# Substitutions in a minibinder against an ASCH domain-containing protein

The target is an ASCH domain-containing protein from Bacillota.

Target sequence: MFALNFQSSHHEELLQSRIKNCTVRLGDLREVYAENSLVWITFGKKLSPRKKMYQAIIDKIHIKKFSQLTAEDLVHQNPTITTTEELIKFFETLYAKSISPNDIVSVIYFSEVLGE

Starting binder sequence: SRRMRMARRYVRILRRIVRNAARGRLLPLQRAARAGKVTPENRVPGEDNPQPEYIEVLQQMIAILRQSPARESQRIARQLQQALQRLQQLLRQQ

Computed backbone of the complex, before any changes:
């Protein structure tokens, strides 16, 4: 079972409330986060111990360019980032490199397994 | 209920995995491990060895479903148990 880790305190709150059910990751991650595979949702900053939050199933994974992200993708990923341009700037900071709208991302949708 | 929808989904997924395993196909985790896609960030904290990804989750789901007296809940629990037993049998043959 793979882990899907999150680092932002805002994401932790959204994950705890089960509002956040989507993440955008740089690159093509279909070999790790295949549809119908199980993952642990985990939280921890880069240099901190990570904690398990809950188990989820991958509902869908879409490979897109940044320029192909929809408003729906952005809302489910992080409702505080409302444009593709904002997300690109966030990723440039996160990965410490220049990012083009033509770069590939994985849009990963997930659902809690053992929830009520 | 949401739990019942998820449980029925797992019956379908597990039967497909069992069918593929019976045909000698690798599990998703086995394929990713062979491709070198396992990283420190995508490993589960505190797990040194890969586990069959469905066993523990399915055992918990089966236990929850068996606590309900509902006929559909009991039926799905039996289907999950049968599929899990078959998967474990196939994994032992590897």
């Amino acid at each position: 079972m793979f882990a899907l880790n999150f680092q932002s305190s805002h994401h932790e709150e959204l994950l705890q409330s089960r509002i956040k059910n989507c993440t955008v990751r740089l690159g093509d991650l279909r070999e790790v986060y295949a549809e119908n595979s199980l993952v642990w949702i985990t939280f921890g900053k880069k240099l901190s111990p990570r904690k398990k939050m809950y188990q989820a199933i991958i509902d869908k994974i879409h490979i897109k360019k940044f320029s192909q992200l929809t408003a729906e993708d952005l809302v489910h990923q992080n409702p505080t980032i409302t444009t593709t341009e904002e997300l690109i700037k966030f990723f440039e900071t996160l990965y410490a490199k220049s990012i083009s709208p033509n770069d590939i991302v994985s849009v990963i949708y997930f659902s809690e397994v053992l929830g009520e | 209920s949401r739990r019942m929808r998820m449980a029925r989904r797992y019956v379908r997924i597990l039967r497909r995995i069992v069918r593929n395993a019976a045909r000698g196909r690798l599990l998703p985790l086995q394929r990713a491990a062979r491709a070198g896609k396992v990283t420190p960030e995508n490993r589960v904290p505190g797990e040194d060895n890969p586990q069959p990804e469905y066993i523990e989750v399915l055992q918990q789901m089966i236990a929850i479903l068996r606590q309900s007296p509902a006929r559909e809940s009991q039926r799905i629990a039996r289907q999950l148990q049968q599929a899990l037993q078959r998967l474990q049998q196939l994994l032992r043959q590897q």

All structures and effects on binding described here come from computation, not from experiment.

## 1. L29E

L29E, in the binder's second helix, is predicted to be beneficial relative to the starting design. The leucine has no consistent partner, whereas the glutamate hydrogen-bonds to the backbone of target M1 and lies against M1 and F2. Binder P50 also comes to rest on F2. A polar tip that can hold the target's N-terminal backbone is a plausible source of the gain, and this design becomes the current lead.

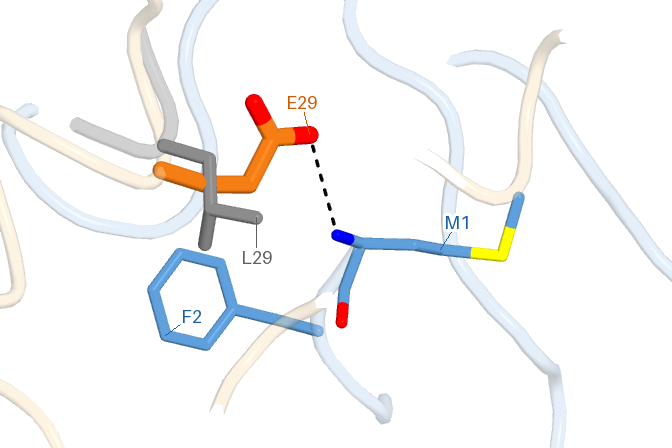
L29E beside target M1 and F2, with the old side chain in gray, the new one in orange and target residues in blue. These views use one predicted model apiece and draw its polar contacts as dashes; the text goes by what most predictions agree on, which may be fewer bonds.

## 2. E29F

With E29F at the same position, predicted binding is essentially unchanged. The ring still meets target M1 and F2 but cannot make the hydrogen bond. Binder V44 gains target K52, while V44 and P50 leave target F2 and binder N42 leaves target V32. Aromatic packing may compensate for these losses. The current lead keeps E29.

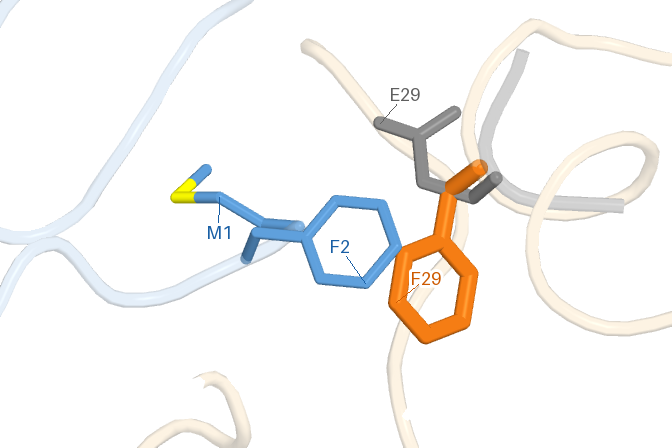
E29F with target M1 and F2.

## 3. N42Q

N42Q lengthens an amide side chain in the binder's long loop, and the design ranks worse. The main-chain hydrogen bond with target A3 and the contact with target V32 survive, but residue 42 no longer touches target F2, and binder E29 stops packing against M1. In this version of the binder, the extra methylene seems to loosen the fit around the target's N-terminus.

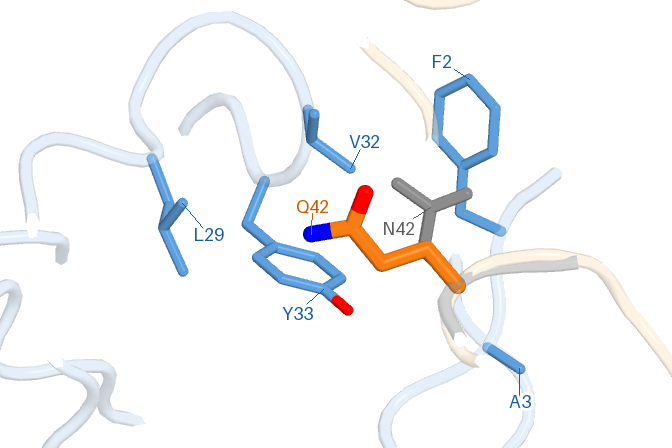
N42Q among target F2, A3, L29, V32 and Y33.

## 4. E41R

Reversing a loop charge with E41R is predicted to be strongly deleterious. In the current lead, E41 hydrogen-bonds to target R50 through its backbone. The variant cannot be placed reliably on the target, so there are no new contacts to interpret and the cause remains open. The current lead stands.

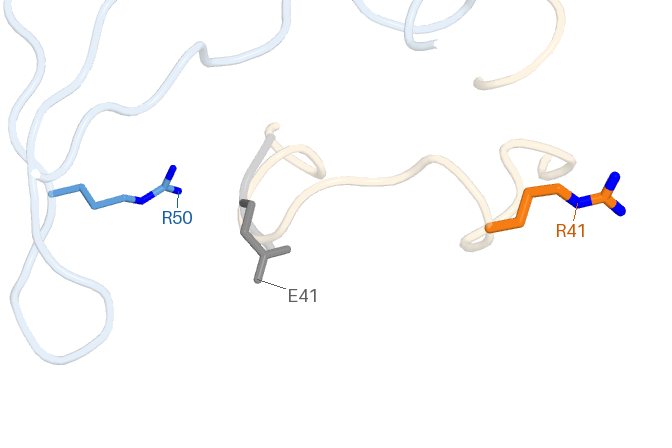
E41R near target R50, with the variant superimposed on the earlier design's pose.

## 5. V57L

Predicted binding is weaker with V57L, in the binder's third helix. The valine sits against target L38, Q55 and V113; the leucine keeps Q55 and V113 but trades L38 for L114. Binder E53 gains a salt bridge to target K52, yet binder R3 and P50 lose target E116 and F2, respectively, and binder Q51 loses its main-chain hydrogen bond with M1. Such scattered changes suggest that the longer side chain alters how the binder sits. V57 is retained.

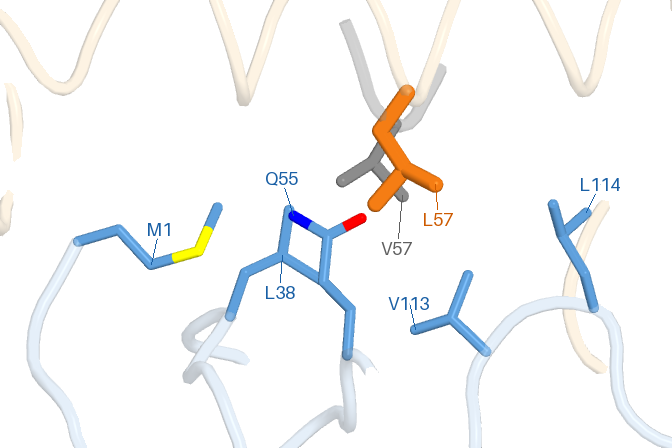
V57L with target M1, L38, Q55, V113 and L114.

## 6. R43M

The loop substitution R43M ranks worse than the current lead. Either residue hydrogen-bonds to target R50 through its backbone, so the contacts do not explain the difference. The arginine may matter for the loop's shape or charge, and it stays.

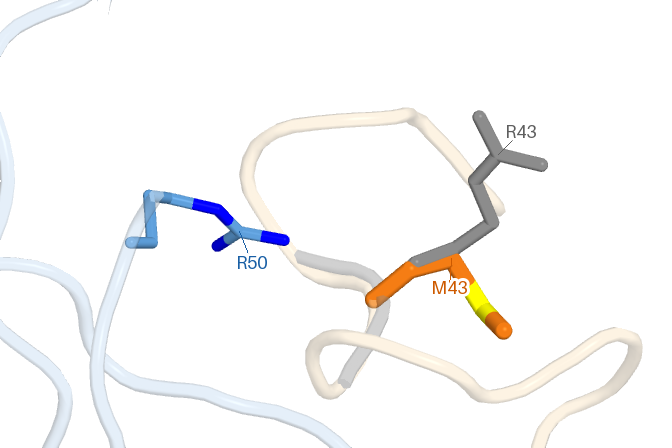
R43M next to target R50.

## 7. M61W

M61W, in the third helix, is predicted to be neutral. The methionine touches target L114, and the larger indole covers V113 as well. Binder R3 gains a hydrogen bond to the L114 backbone, but binder V57 gives up V113 and binder R2 loses target E116. The added bulk appears mostly to redistribute contacts, and the current lead keeps M61.

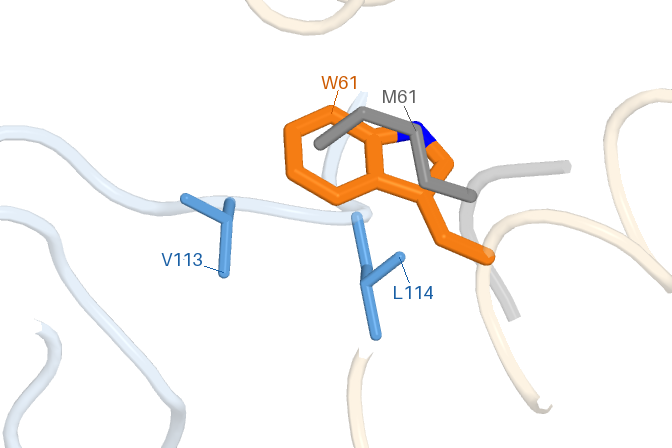
M61W against target V113 and L114.

## 8. R9H

R9H, in the first helix, is expected to reduce affinity. The arginine forms a salt bridge with target D59, hydrogen-bonds to N36 and the I58 backbone, and lies along I57. Histidine preserves only the bond to N36. Being shorter and mostly uncharged, it probably cannot span this site or complement the aspartate. R9 stays.

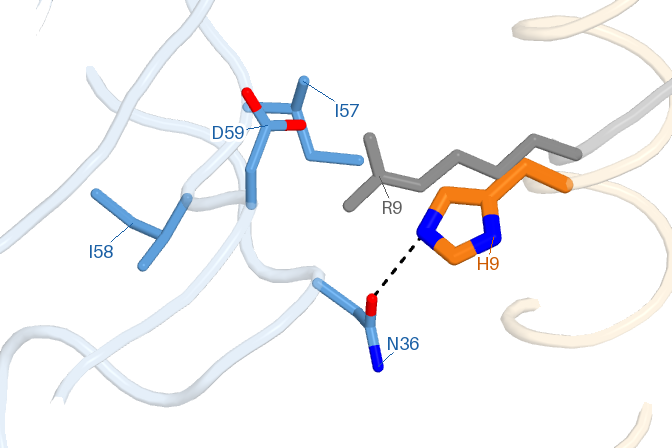
R9H with target N36, I57, I58 and D59.

## 9. E41R and L58G

This design combines E41R in the loop with L58G in the third helix, and predicted binding is improved. In place of the backbone hydrogen bond from E41 to target R50, R41 only grazes target A3, N5, K46 and R50. Binder position 58 makes no sustained contact as either leucine or glycine.

Elsewhere, binder I13 reaches target I57, binder R16 hydrogen-bonds to the backbone of target N36, and binder V44 meets target M1. Binder K37 and P50 stop packing against target E31 and F2, respectively, and the main-chain bond from binder Q51 to M1 disappears.

E41R alone ranks far worse on the same background, so its effect depends on position 58. Removing the leucine side chain might let the helices and loop settle differently, but without a design carrying L58G alone we cannot say whether R41 contributes. Both substitutions join L29E in the current lead.

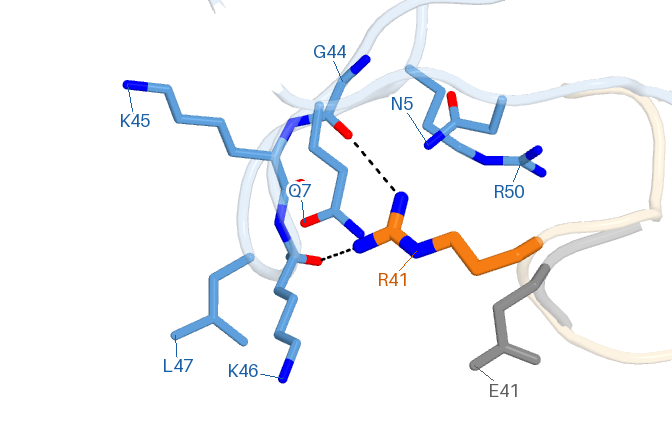
E41R with target N5, Q7, G44, K45, K46, L47 and R50.

## 10. A32D

A32D, in the second helix, ranks far worse. The alanine's methyl group rests on target F2, while the aspartate finds no lasting partner. Also lost are the salt bridge from binder K37 to target E31 and the hydrogen bonds from binder R43 and E53 to target R50 and W40, respectively. A carboxylate is probably costly to bury against the phenyl ring, and the substitution is dropped.

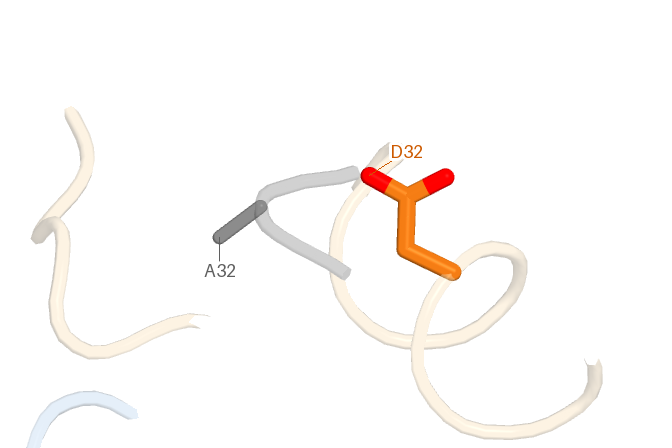
A32D, with the previous binder superimposed on the new pose and no target residue near enough to show.

## 11. V44L

Predicted binding is much weaker with the loop substitution V44L. The valine nestles among target M1, F2, A3, W40 and K52, of which leucine keeps only A3 and W40. The binder's neighboring R43 and P45 also lose their hold on target R50. Both side chains are hydrophobic, so the likely problem is shape, with the longer leucine displacing the loop. The current lead keeps V44.

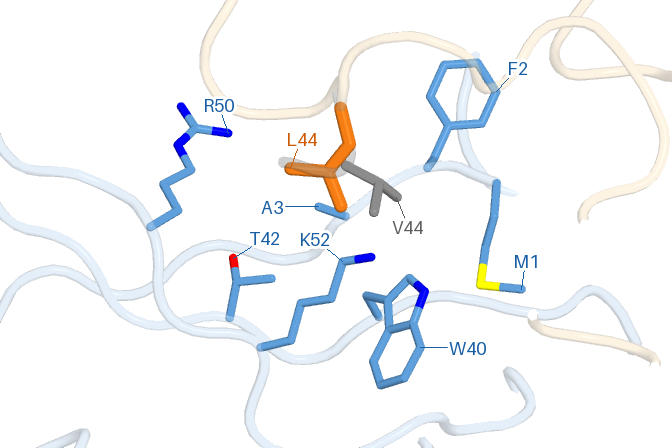
V44L among target M1, F2, A3, W40, T42, R50 and K52.

## 12. R9N

Back in the first helix, R9N is predicted to be strongly deleterious. Asparagine merely brushes target I57, with neither the salt bridge to D59 nor the hydrogen bond to N36. As with histidine, a short polar side chain seems unable to replace arginine's reach and charge, and R9 remains.

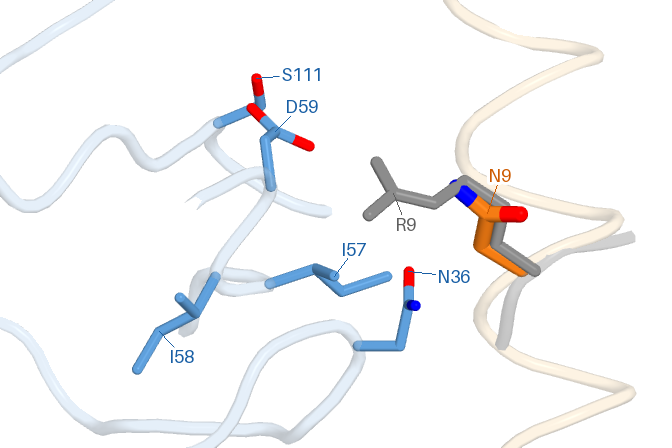
R9N with target N36, I57, I58, D59 and S111.

## 13. I13M

One helical turn along, I13M is expected to reduce affinity sharply. The isoleucine fits against target N36, L38 and I57, whereas methionine makes no stable contact, and binder V57 also loses target L114. This patch may need the compact, branched shape of isoleucine more than hydrophobicity alone. I13 is kept.

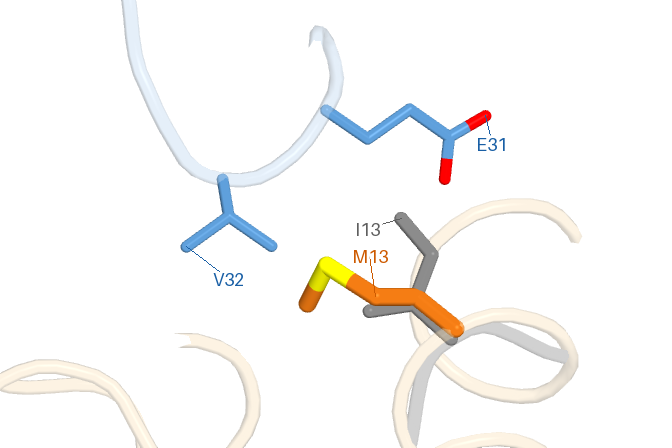
I13M near target E31 and V32, with the previous binder superimposed on the new pose.

## 14. N42Q

The loop substitution N42Q, now made alongside R41 and G58, ranks better than the current lead. Locally it behaves as in design 3, keeping target A3 and V32 while losing F2. This time, however, binder V44 gains a main-chain hydrogen bond with target M1, binder K37 lies against target E31 again, and binder E53 switches its hydrogen bond from target W40 to Q55. Binder R16 and P45 release target N36 and R50, respectively.

The opposite outcomes suggest that glutamine acts through the seating of the surrounding loop, which depends on the other substitutions present. This design becomes the current lead.

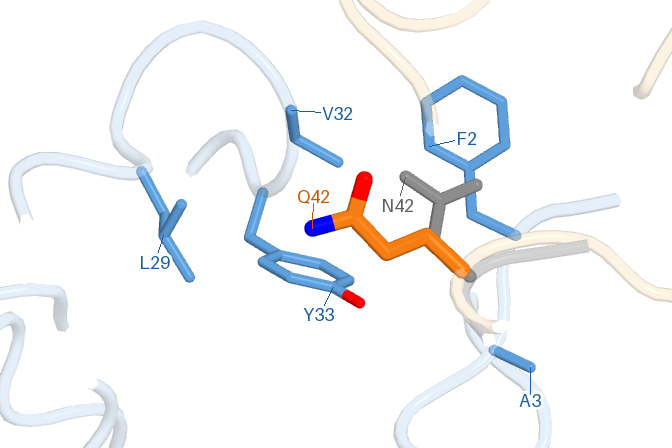
N42Q with target F2, A3, L29, V32 and Y33.

## 15. Q42I

With Q42I at that same loop position, predicted binding is greatly reduced. Isoleucine loses both the main-chain bond with target A3 and the contact with target V32. Binder A32 and V38 come off target F2 and binder M6 leaves target S111, although binder V57 picks up target Q55. Both amides support the backbone pairing, so a β-branched, nonpolar residue may disfavor the conformation it requires. Q42 stays.

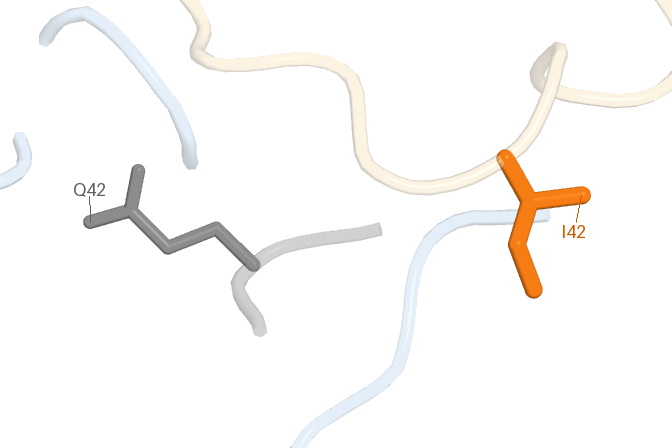
Q42I, with the previous binder overlaid on the new pose and no target residue within drawing range.

## 16. R9H

R9H, made this time in the first helix of the current lead, ranks far worse. Histidine only skims target N36, giving up arginine's interactions with I57, I58 and D59. Binder V57 gains target Q55, but the hydrogen bonds from binder V44 to target M1 and from binder E53 to Q55 vanish. The apparent need for a long, cationic residue holds across backgrounds, and R9 is retained.

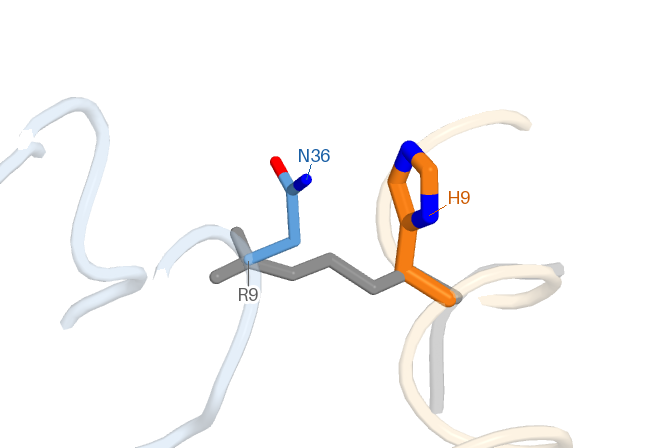
R9H near target N36, with the previous binder overlaid on the new pose.

## 17. K37L

K37L, in the loop, leaves predicted binding about the same. Leucine still leans on target E31 but cannot form lysine's salt bridge, while binder R16 regains its hydrogen bond to the backbone of target N36. Either this ion pair contributes little, as is common at protein surfaces, or the regained bond offsets it. The current lead keeps K37.

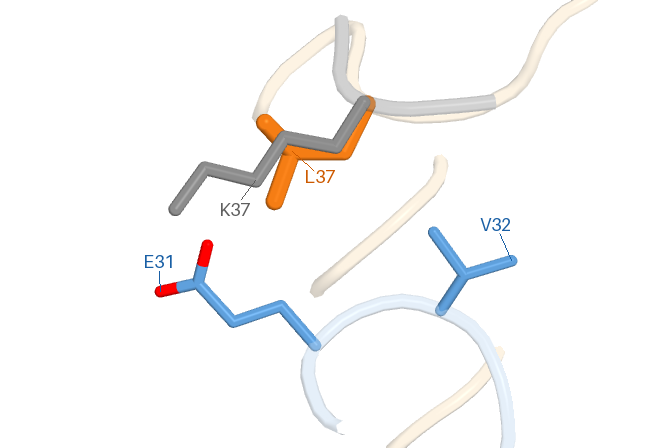
K37L beside target E31 and V32.

## 18. E47V

The loop substitution E47V is predicted to be deleterious. The glutamate has only a glancing contact with target M1, whereas valine settles against F2. Binder R16 bonds to the backbone of target N36 and binder V57 meets target Q55, but binder V44 loses its main-chain hydrogen bond with M1. That loss may outweigh the added contacts, and the substitution is not carried forward.

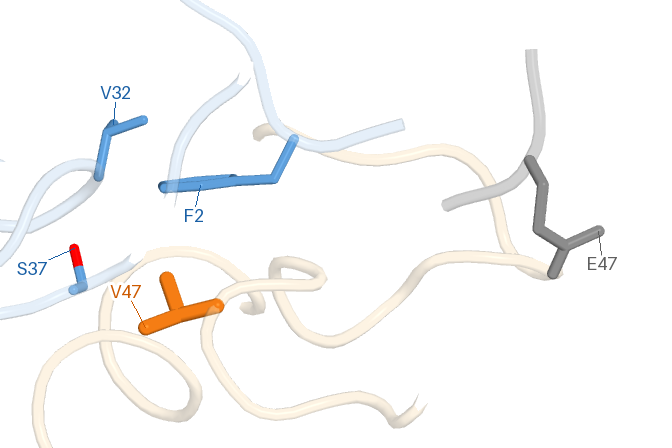
E47V with target F2, V32 and S37, with the previous binder superimposed on the new pose.

## The final design and what the target favors

The best design overall is design 14, which carries L29E, E41R, N42Q and L58G. It ranks far better than the starting binder, and its interface is predicted with confidence.

Final binder sequence: SRRMRMARRYVRILRRIVRNAARGRLLPEQRAARAGKVTPRQRVPGEDNPQPEYIEVGQQMIAILRQSPARESQRIARQLQQALQRLQQLLRQQ

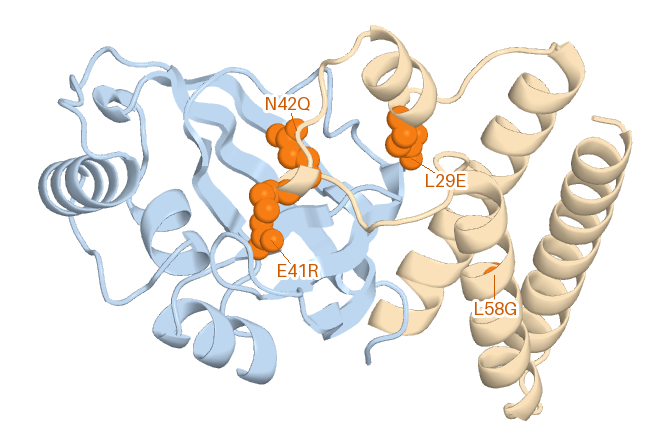
The final complex, with the target in pale blue, the binder in pale orange and side chains that differ from the start as orange spheres.

On the binder's first helix, the predictions favor arginine at position 9, reaching target N36, I58 and D59, and isoleucine at 13, against target N36 and I57. Binder M6, Y10 and Y54 extend the interface across target I57, V113 and L38, though they are never varied. On the third helix, valine is preferred to leucine at 57, while 61 accepts methionine or tryptophan beside target L114.

Around the target's N-terminus, the predictions favor alanine at binder position 32, valine at 44, and glutamate or phenylalanine at 29. The binder's loop attaches largely through its backbone, bonding to target M1, A3 and R50, yet its side chains still matter. Position 42 suits an amide, with glutamine preferred only alongside R41 and G58, a pair best carried together. R43 and E47 outrank their hydrophobic replacements, whereas the charge at 37 appears dispensable.

The predictions argue against shorter, uncharged residues at binder position 9, methionine at 13, aspartate at 32, isoleucine at 42, and lengthening the valines at 44 and 57. They also caution against assuming that a loop substitution will behave the same way once other positions have changed.